HigA family antidote from Betaproteobacteria: nanobody binder mutations

The target is an addiction module antidote of the HigA family, from Betaproteobacteria.

Target sequence: MGMHNPPHPGQLIQHEVIVPLGLSLEQAADKFQVDVQYLGAVLAGQVELSTELAKGLEDAGVSTARAWLAMQSAFDRSRAV

Starting nanobody, numbered straight along the chain: QVQLQESGGGLVQPGGSLRLSCAASGSSLITYSVGWYRQDPGKGRELVALILPDDKTIYAGSVKGRFTISRDNAKNTVYLEMSSLKPEDTAVYYCNANRKILAPIYESFWGQGTQVTVSS

Modelled complex:
């Protein structure tokens, strides 16, 4: 966890959630109830993690929505300067 | 089956504006997620902006605040309004229409692209 250089939350979702569960992008989008192209962009670090995705992760038993949104906020603050 | 035609690209100076259009034929875009992607030679394709069937919009961080995606269902067309253009925005811009048929099966259609060049 890079607190002084936090990774984009998509890196964490890809490596700590999707890969261990053996999900394709399409399967993950269905599981988290989000648009497949949106999810792909989040995993690629191009797009911020939305409240919808944070909720989908929480509903799937993966941490809490608050924790995911906090990681996005930390990432955003690290890039704003 | 959907056929997409992009238009509106061209040469523009830094700080300028362009409006790209993605006109669809064959079927209505109303049930599709429609996205604009861009690609430089030697690089991977990246999402620029996405508009969902419920008209929710999503933007890449690099264009947020400068680009606006919108949908005109009566004209079966999706637009990308680009402002405050930078040399880094130079790319071929592609339109994509994507729809879930039956999870996890999707259909996806691409246009042929339109060149945007931002140079002084």
């Amino acid at each position: 966890m890079g607190m002084h250089n936090p990774p984009h939350p998509g890196q964490l979702i890809q490596h700590e959630v999707i890969v261990p569960l053996g999900l394709s992008l399409e399967q993950a989008a269905d599981k988290f109830q989000v648009d497949v192209q949106y999810l792909g962009a989040v995993l690629a670090g191009q797009v911020e993690l939305s409240t919808e995705l944070a909720k989908g992760l929480e509903d799937a038993g993966v941490s809490t929505a608050r924790a995911w949104l906090a990681m996005q906020s930390a990432f955003d603050r690290s890039r704003a300067v | 089956q959907v056929q997409l035609q992009e238009s509106g690209g061209g040469l523009v100076q830094p700080g300028g504006s362009l409006r790209l259009s993605c006109a669809a034929s064959g079927s209505s875009l109303i049930t599709y997620s429609v996205g604009w992607y861009r690609q430089d030679p030697g690089k991977g394709r990246e999402l620029v902006a996405l508009i969902l069937p419920d008209d929710k919009t999503i933007y890449a961080g690099s264009v947020k605040g400068r680009f606006t995606i919108s949908r005109d269902n009566a004209k079966n067309t999706v637009y990308l309004e680009m402002s405050s253009l930078k040399p880094e925005d130079t790319a071929v811009y592609y339109c994509n229409a994507n729809r879930k048929i039956l999870a996890p099966i999707y259909e996806s259609f691409w246009g042929q692209g339109t060149q945007v060049t931002v140079s002084s």

The structures and the binding outcomes on this page are all computed estimates, and none has been measured.

Trial 1 places serine in place of Leu102, in the CDR3 loop of the starting nanobody. Leu102 has no steady contact with the target. The mutant is a better predicted binder and becomes the incumbent. Ser102 makes no steady target contact either, so the contacts do not explain the gain; a small polar side chain may simply suit a spot off the interface better than a greasy one.

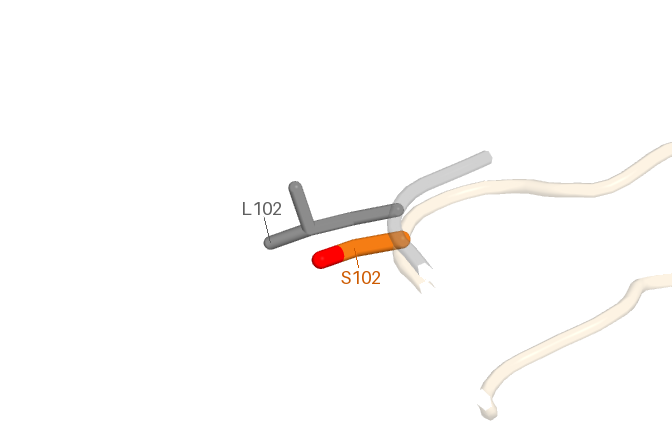
Serine in place of Leu102, with the old side chain gray and the new one orange; no target residue (blue) is close enough to be drawn. Throughout, dashed lines are the polar contacts of just the one model drawn; a bond that most other predictions lack is treated as absent in the text.

Trial 2 combines two mutations: asparagine in place of Ser33 in CDR1, and methionine in place of Pro104 in CDR3. Ser33 hydrogen-bonds to the target's Asp35, while Pro104 makes only slight contact with the target's Glu26 and Gln27. The pair is expected to be a much weaker binder, and the incumbent stays. The model does not settle on a reliable placement for the mutant, so its new contacts cannot be read, nor the blame divided.

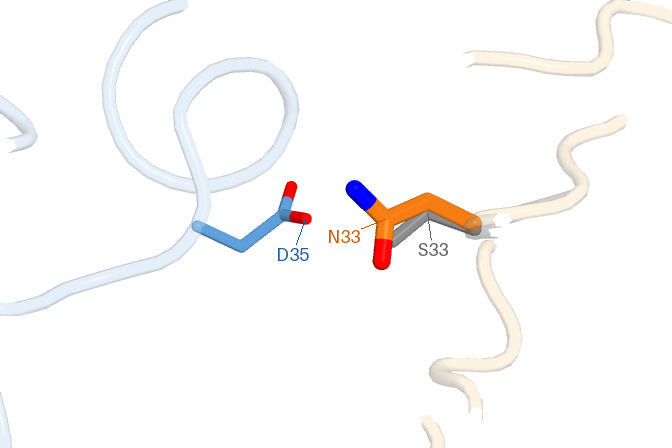
Asparagine in place of Ser33, laid onto the earlier design's pose, near the target's Asp35.

In trial 3, asparagine in place of Lys56 (CDR2) comes with isoleucine in place of Tyr106 (CDR3). Lys56 forms a salt bridge with the target's Glu52, and Tyr106 packs against the target's Glu26 and Val36. This double mutant is computed to be highly unfavorable and is not carried forward. Again no trustworthy pose emerges. Asparagine has no charge with which to keep the salt bridge, which may be part of the loss, but the two mutations cannot be separated.

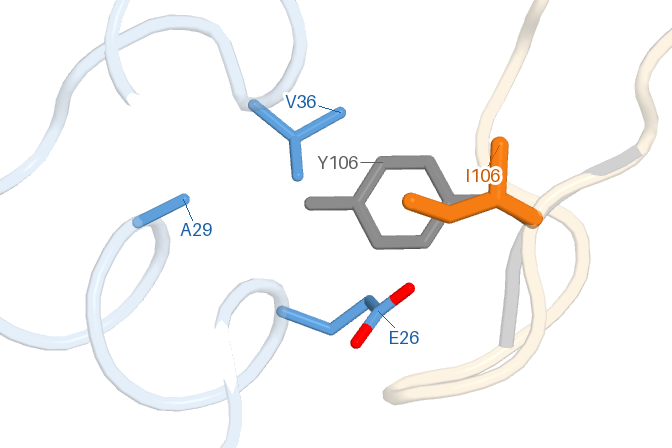
Isoleucine in place of Tyr106, laid onto the earlier design's pose, near the target's Glu26, Ala29 and Val36.

Trial 4 changes two CDR3 residues: serine in place of Asn98, which packs on the target's Gln37, and alanine in place of Pro104, with its slight contact to Glu26 and Gln27. The result is expected to be a stronger binder, and both mutations enter the incumbent. Ser98 now hydrogen-bonds to Gln37, Ala104 packs on Gln27, and the backbone of Ser33 gains a hydrogen bond to Gln37. These added contacts probably help, though the trial does not show which mutation matters more.

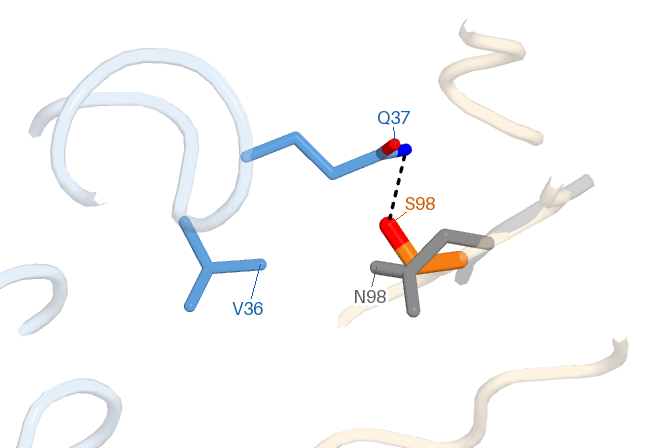
Serine in place of Asn98, near the target's Val36 and Gln37.

Trial 5 pairs phenylalanine in place of Tyr59, a CDR2 residue that only grazes the target's Val47, with arginine in place of Ile105, a CDR3 residue without steady target contact. Computed to be favorable, the pair joins the incumbent. Phe59 still only grazes Val47, and Arg105 has no steady contact, so the contacts leave the improvement unexplained.

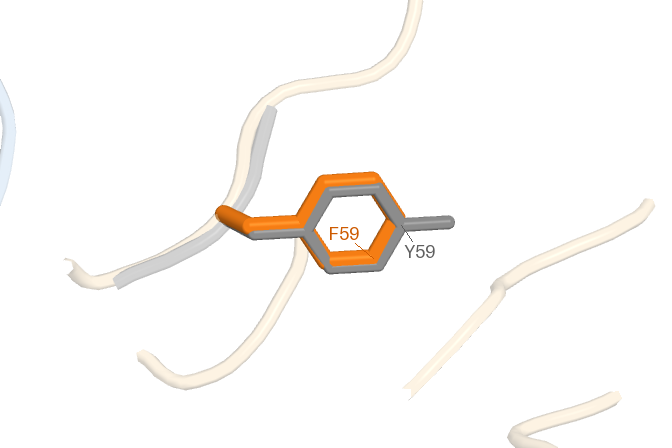
Phenylalanine in place of Tyr59; no target residue is close enough to be drawn.

Trial 6 introduces two prolines, one in place of Gly35 in CDR1 and one in place of Leu52 in CDR2. Gly35 lightly touches the target's Gln37; Leu52 packs on the target's Asp35. The double mutant is a far poorer predicted binder, and the incumbent stays. Pro35 packs on Gln37 and the binder's Glu46 now packs on the target's Gln46, but Pro52 loses steady contact and the Ser33 backbone bond to Gln37 disappears. Proline's stiffness may disturb these loops, though either mutation could be responsible.

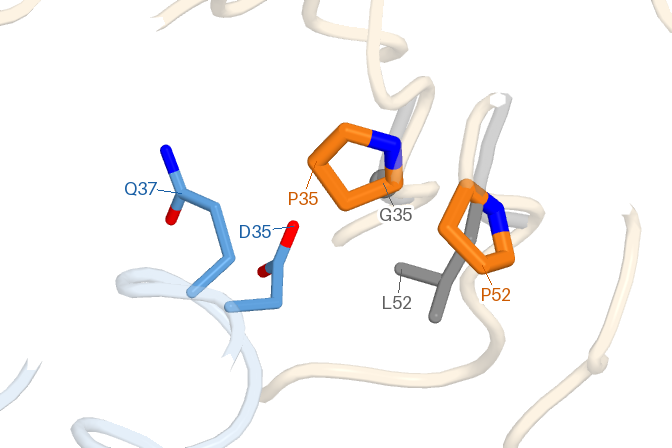
Proline in place of Gly35 and of Leu52, near the target's Asp35 and Gln37.

Trial 7 puts arginine in place of Leu50 and valine in place of Phe59, both in CDR2. Leu50 packs on the target's Gln37 and Tyr38, whereas Phe59 has only its light touch on Val47. Together they are expected to make a much weaker binder, so neither is kept. The mutant has no dependable pose. A charged arginine is a poor substitute for a greasy leucine in a packed contact, which may contribute.

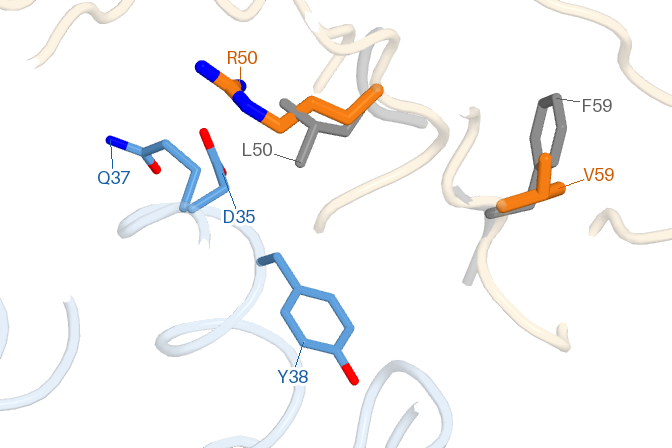
Arginine in place of Leu50 and valine in place of Phe59, near the target's Asp35, Gln37 and Tyr38.

Trial 8 tests methionine in place of Tyr106, which packs on the target's Glu26 and Val36. On its own, this mutation is computed to be highly unfavorable; the incumbent is unchanged. Met106 still packs on both residues, but the Ser98 hydrogen bond to Gln37 and the Ala104 packing on Gln27 are lost. The missing aromatic ring is a likely reason.

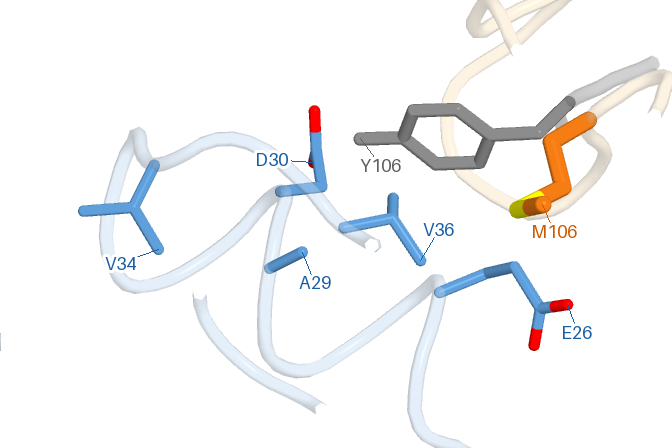
Methionine in place of Tyr106, near the target's Glu26, Ala29, Asp30, Val34 and Val36.

Trial 9 returns tyrosine in place of Phe59, which grazes Val47, and asparagine in place of Ser98, which hydrogen-bonds to Gln37. The reversal gives a poorer predicted binder, and the incumbent holds. Tyr59 touches Val47 as lightly as before. Asn98 packs on Gln37 without the hydrogen bond, while the Ser33 backbone bond and the Tyr37 packing, both to Gln37, also go. The weakened hold on Gln37 may account for the result, but this pair alone cannot assign it to one mutation.

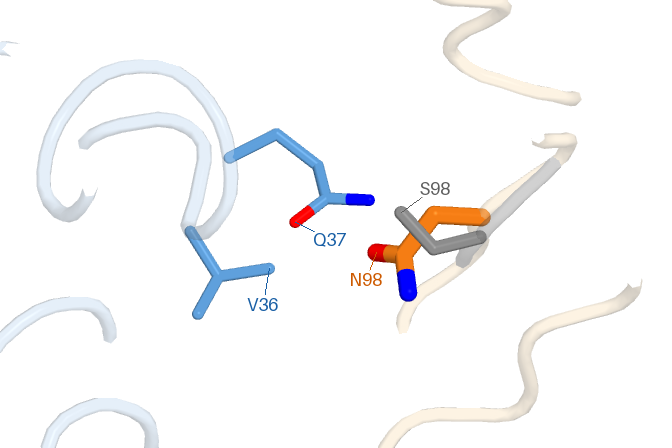
Asparagine in place of Ser98, near the target's Val36 and Gln37.

Trial 10 sets leucine in place of Ala104, which in the incumbent packs on the target's Gln27 and Asp30. The mutant is expected to be a weaker binder and is set aside. Leu104 keeps Gln27 but not Asp30, and Ser98 loses its hydrogen bond to Gln37. The bulkier side chain may fit less well here.

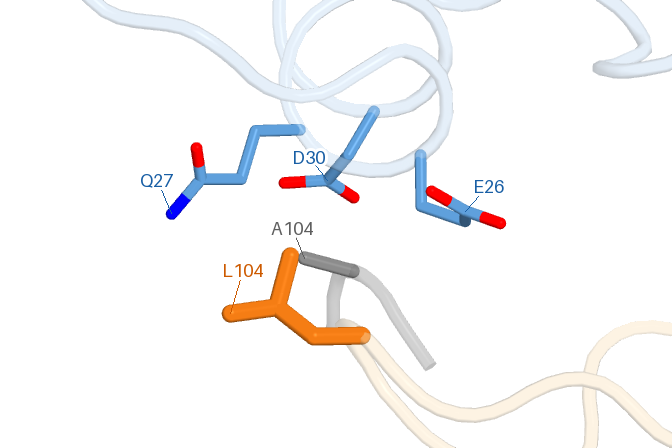
Leucine in place of Ala104, near the target's Glu26, Gln27 and Asp30.

Trial 11 goes back to Tyr106, packed on Glu26 and Val36, and puts aspartate in its place. This is a far poorer predicted binder, and the incumbent remains. Asp106 is modelled against the same two residues, so the contact list alone does not show the damage. A negative charge beside the target's Glu26 would probably be repelled.

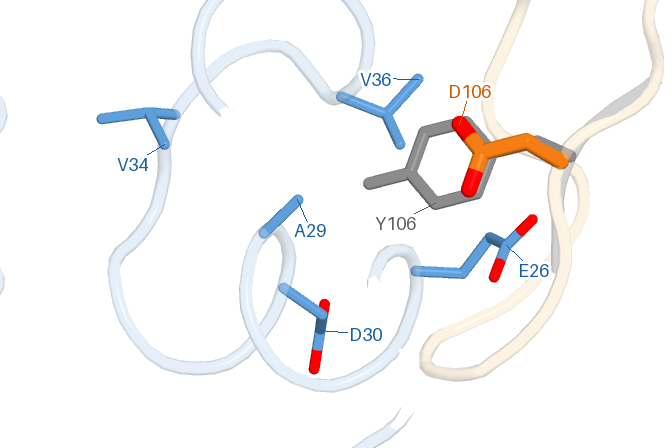
Aspartate in place of Tyr106, near the target's Glu26, Ala29, Asp30, Val34 and Val36.

Trial 12 is a subtle swap in CDR2: leucine in place of Ile58, which packs on the target's Tyr38 and Val47. Even so, it is computed to be unfavorable, and Ile58 stays in the incumbent. Leu58 keeps Tyr38 but loses Val47, and the backbone hydrogen bond between the binder's Gly61 and the target's Gln46 is lost too. Leucine is as greasy as isoleucine, so the difference in shape is the likelier cause.

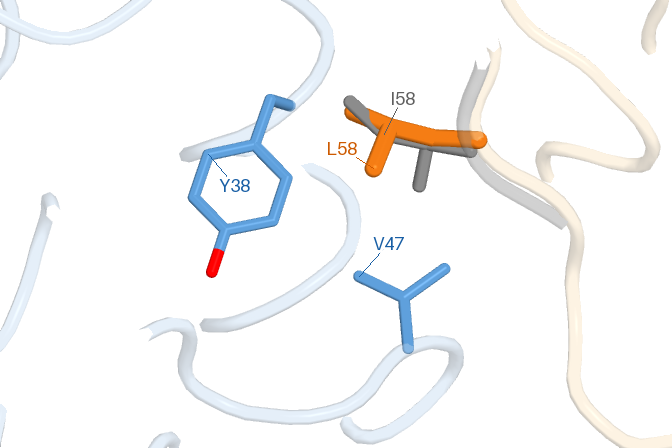
Leucine in place of Ile58, near the target's Tyr38 and Val47.

Trial 13 takes asparagine in place of Ser98 by itself, Ser98 being hydrogen-bonded to Gln37. The outcome is a poorer predicted binder, with no change to the incumbent. Asn98 packs on Gln37 instead of hydrogen-bonding to it, and the Ser33 backbone bond to Gln37 is lost, although Ala104 gains packing on Glu26. The smaller serine seems to suit this spot better.

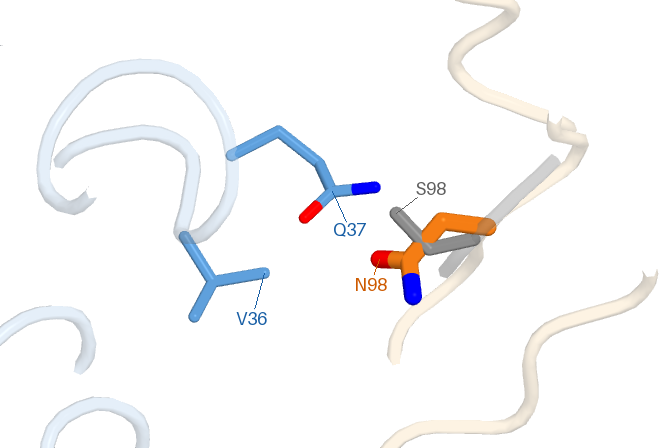
Asparagine in place of Ser98, near the target's Val36 and Gln37.

Trial 14 offers tryptophan in place of Tyr106, again starting from packing on Glu26 and Val36. It is predicted to bind about as well as the incumbent, which is therefore kept. Trp106 holds both contacts and adds Ala29; Lys100 also packs on Asp30, and the Ala104 backbone hydrogen-bonds to Asp30. The extra contacts bring no predicted gain, but another large aromatic ring appears to be tolerated.

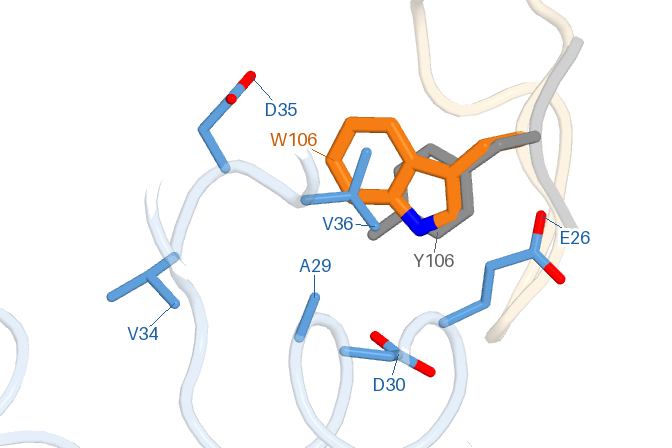
Tryptophan in place of Tyr106, near the target's Glu26, Ala29, Asp30, Val34, Asp35 and Val36.

Trial 15 joins threonine in place of Gly35 with histidine in place of Asn96 in CDR3. Both original residues lightly touch Gln37. The double mutant is expected to be a weaker binder and is not adopted. Thr35 still touches Gln37 lightly and His96 packs on it, yet the Ser33 backbone bond and the packing of Tyr37 and Leu50 on that same residue are lost. The larger side chains may crowd the area, but their effects are not separated.

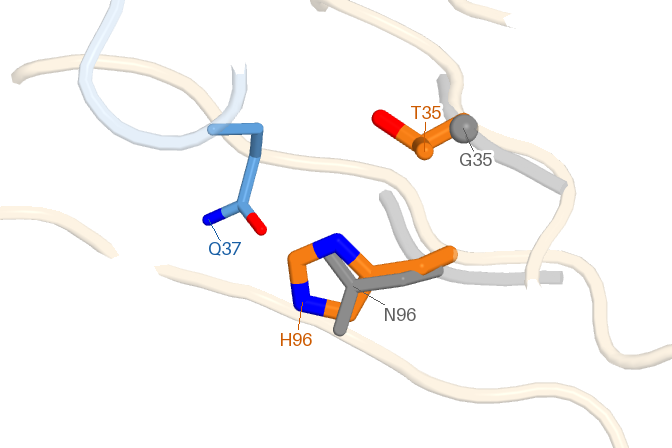
Histidine in place of Asn96 and threonine in place of Gly35, near the target's Gln37.

Trial 16 places lysine in place of Leu50, which packs on Gln37 and Tyr38, and methionine in place of Ile58, which packs on Tyr38 and Val47. Computed to be highly unfavorable, the pair leaves the incumbent as it was. No reliable pose is available to show new contacts. Putting a charge where a greasy side chain packed may be part of the trouble.

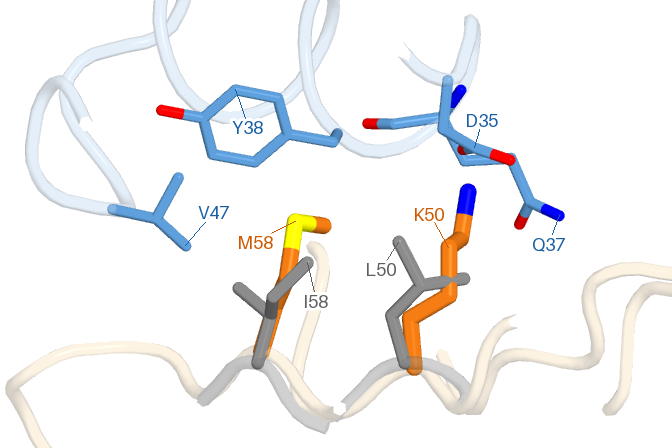
Methionine in place of Ile58 and lysine in place of Leu50, laid onto the earlier design's pose, near the target's Asp35, Gln37, Tyr38 and Val47.

Trial 17 changes Leu50 to tyrosine, against the same Gln37 and Tyr38, and puts isoleucine in place of Ala104, which packs on Gln27 and Asp30. This is a far poorer predicted binder, and the incumbent stands. The pose is again too uncertain to read. Both new side chains are larger, so poor fit is possible at either position.

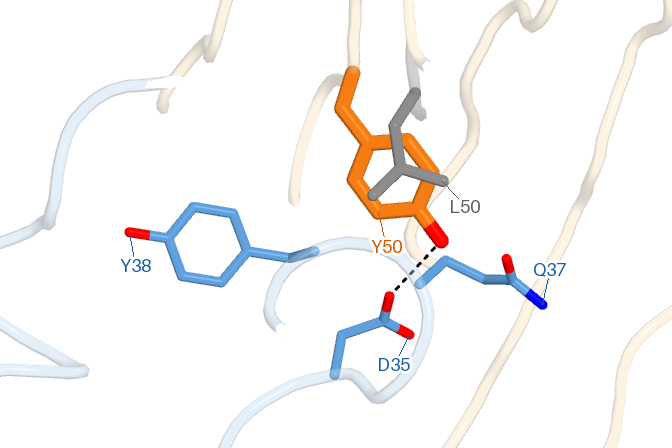
Tyrosine in place of Leu50, near the target's Asp35, Gln37 and Tyr38.

The overall best is the incumbent from trial 5, carrying Ser98, Ser102, Ala104, Arg105 and Phe59. It is a far better predicted binder than the starting nanobody, with moderate confidence in its modelled interface.

Final nanobody: QVQLQESGGGLVQPGGSLRLSCAASGSSLITYSVGWYRQDPGKGRELVALILPDDKTIFAGSVKGRFTISRDNAKNTVYLEMSSLKPEDTAVYYCNASRKISAARYESFWGQGTQVTVSS

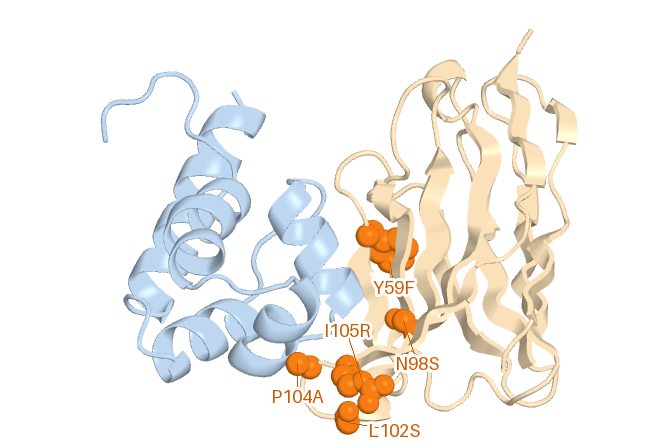
The whole final complex, with the target pale blue, the binder pale orange and the side chains that differ from the start as orange spheres.

For this target, the predictions favor a large aromatic side chain at binder position 106, against Glu26 and Val36: tyrosine and tryptophan come out level, while methionine and aspartate each lose heavily alone. Position 98 favors a small polar serine that hydrogen-bonds to Gln37; asparagine is worse there by itself. Position 104 favors small alanine over leucine, and position 58 favors isoleucine over leucine, against Tyr38 and Val47. Leu50, packed on Gln37 and Tyr38, looks best left alone: arginine, lysine and tyrosine all accompany large predicted losses, though always beside a second mutation. With similar doubt, it seems wise to keep Ser33 and Leu52 near Asp35, and Lys56 opposite Glu52. Lys100, untested here, pairs its positive charge with Asp30. Away from the interface, serine at position 102 is predicted to help, while the separate effects of Phe59 and Arg105 remain unknown. The main things to avoid are a negative charge beside Glu26, and changes that loosen the cluster of contacts around Gln37.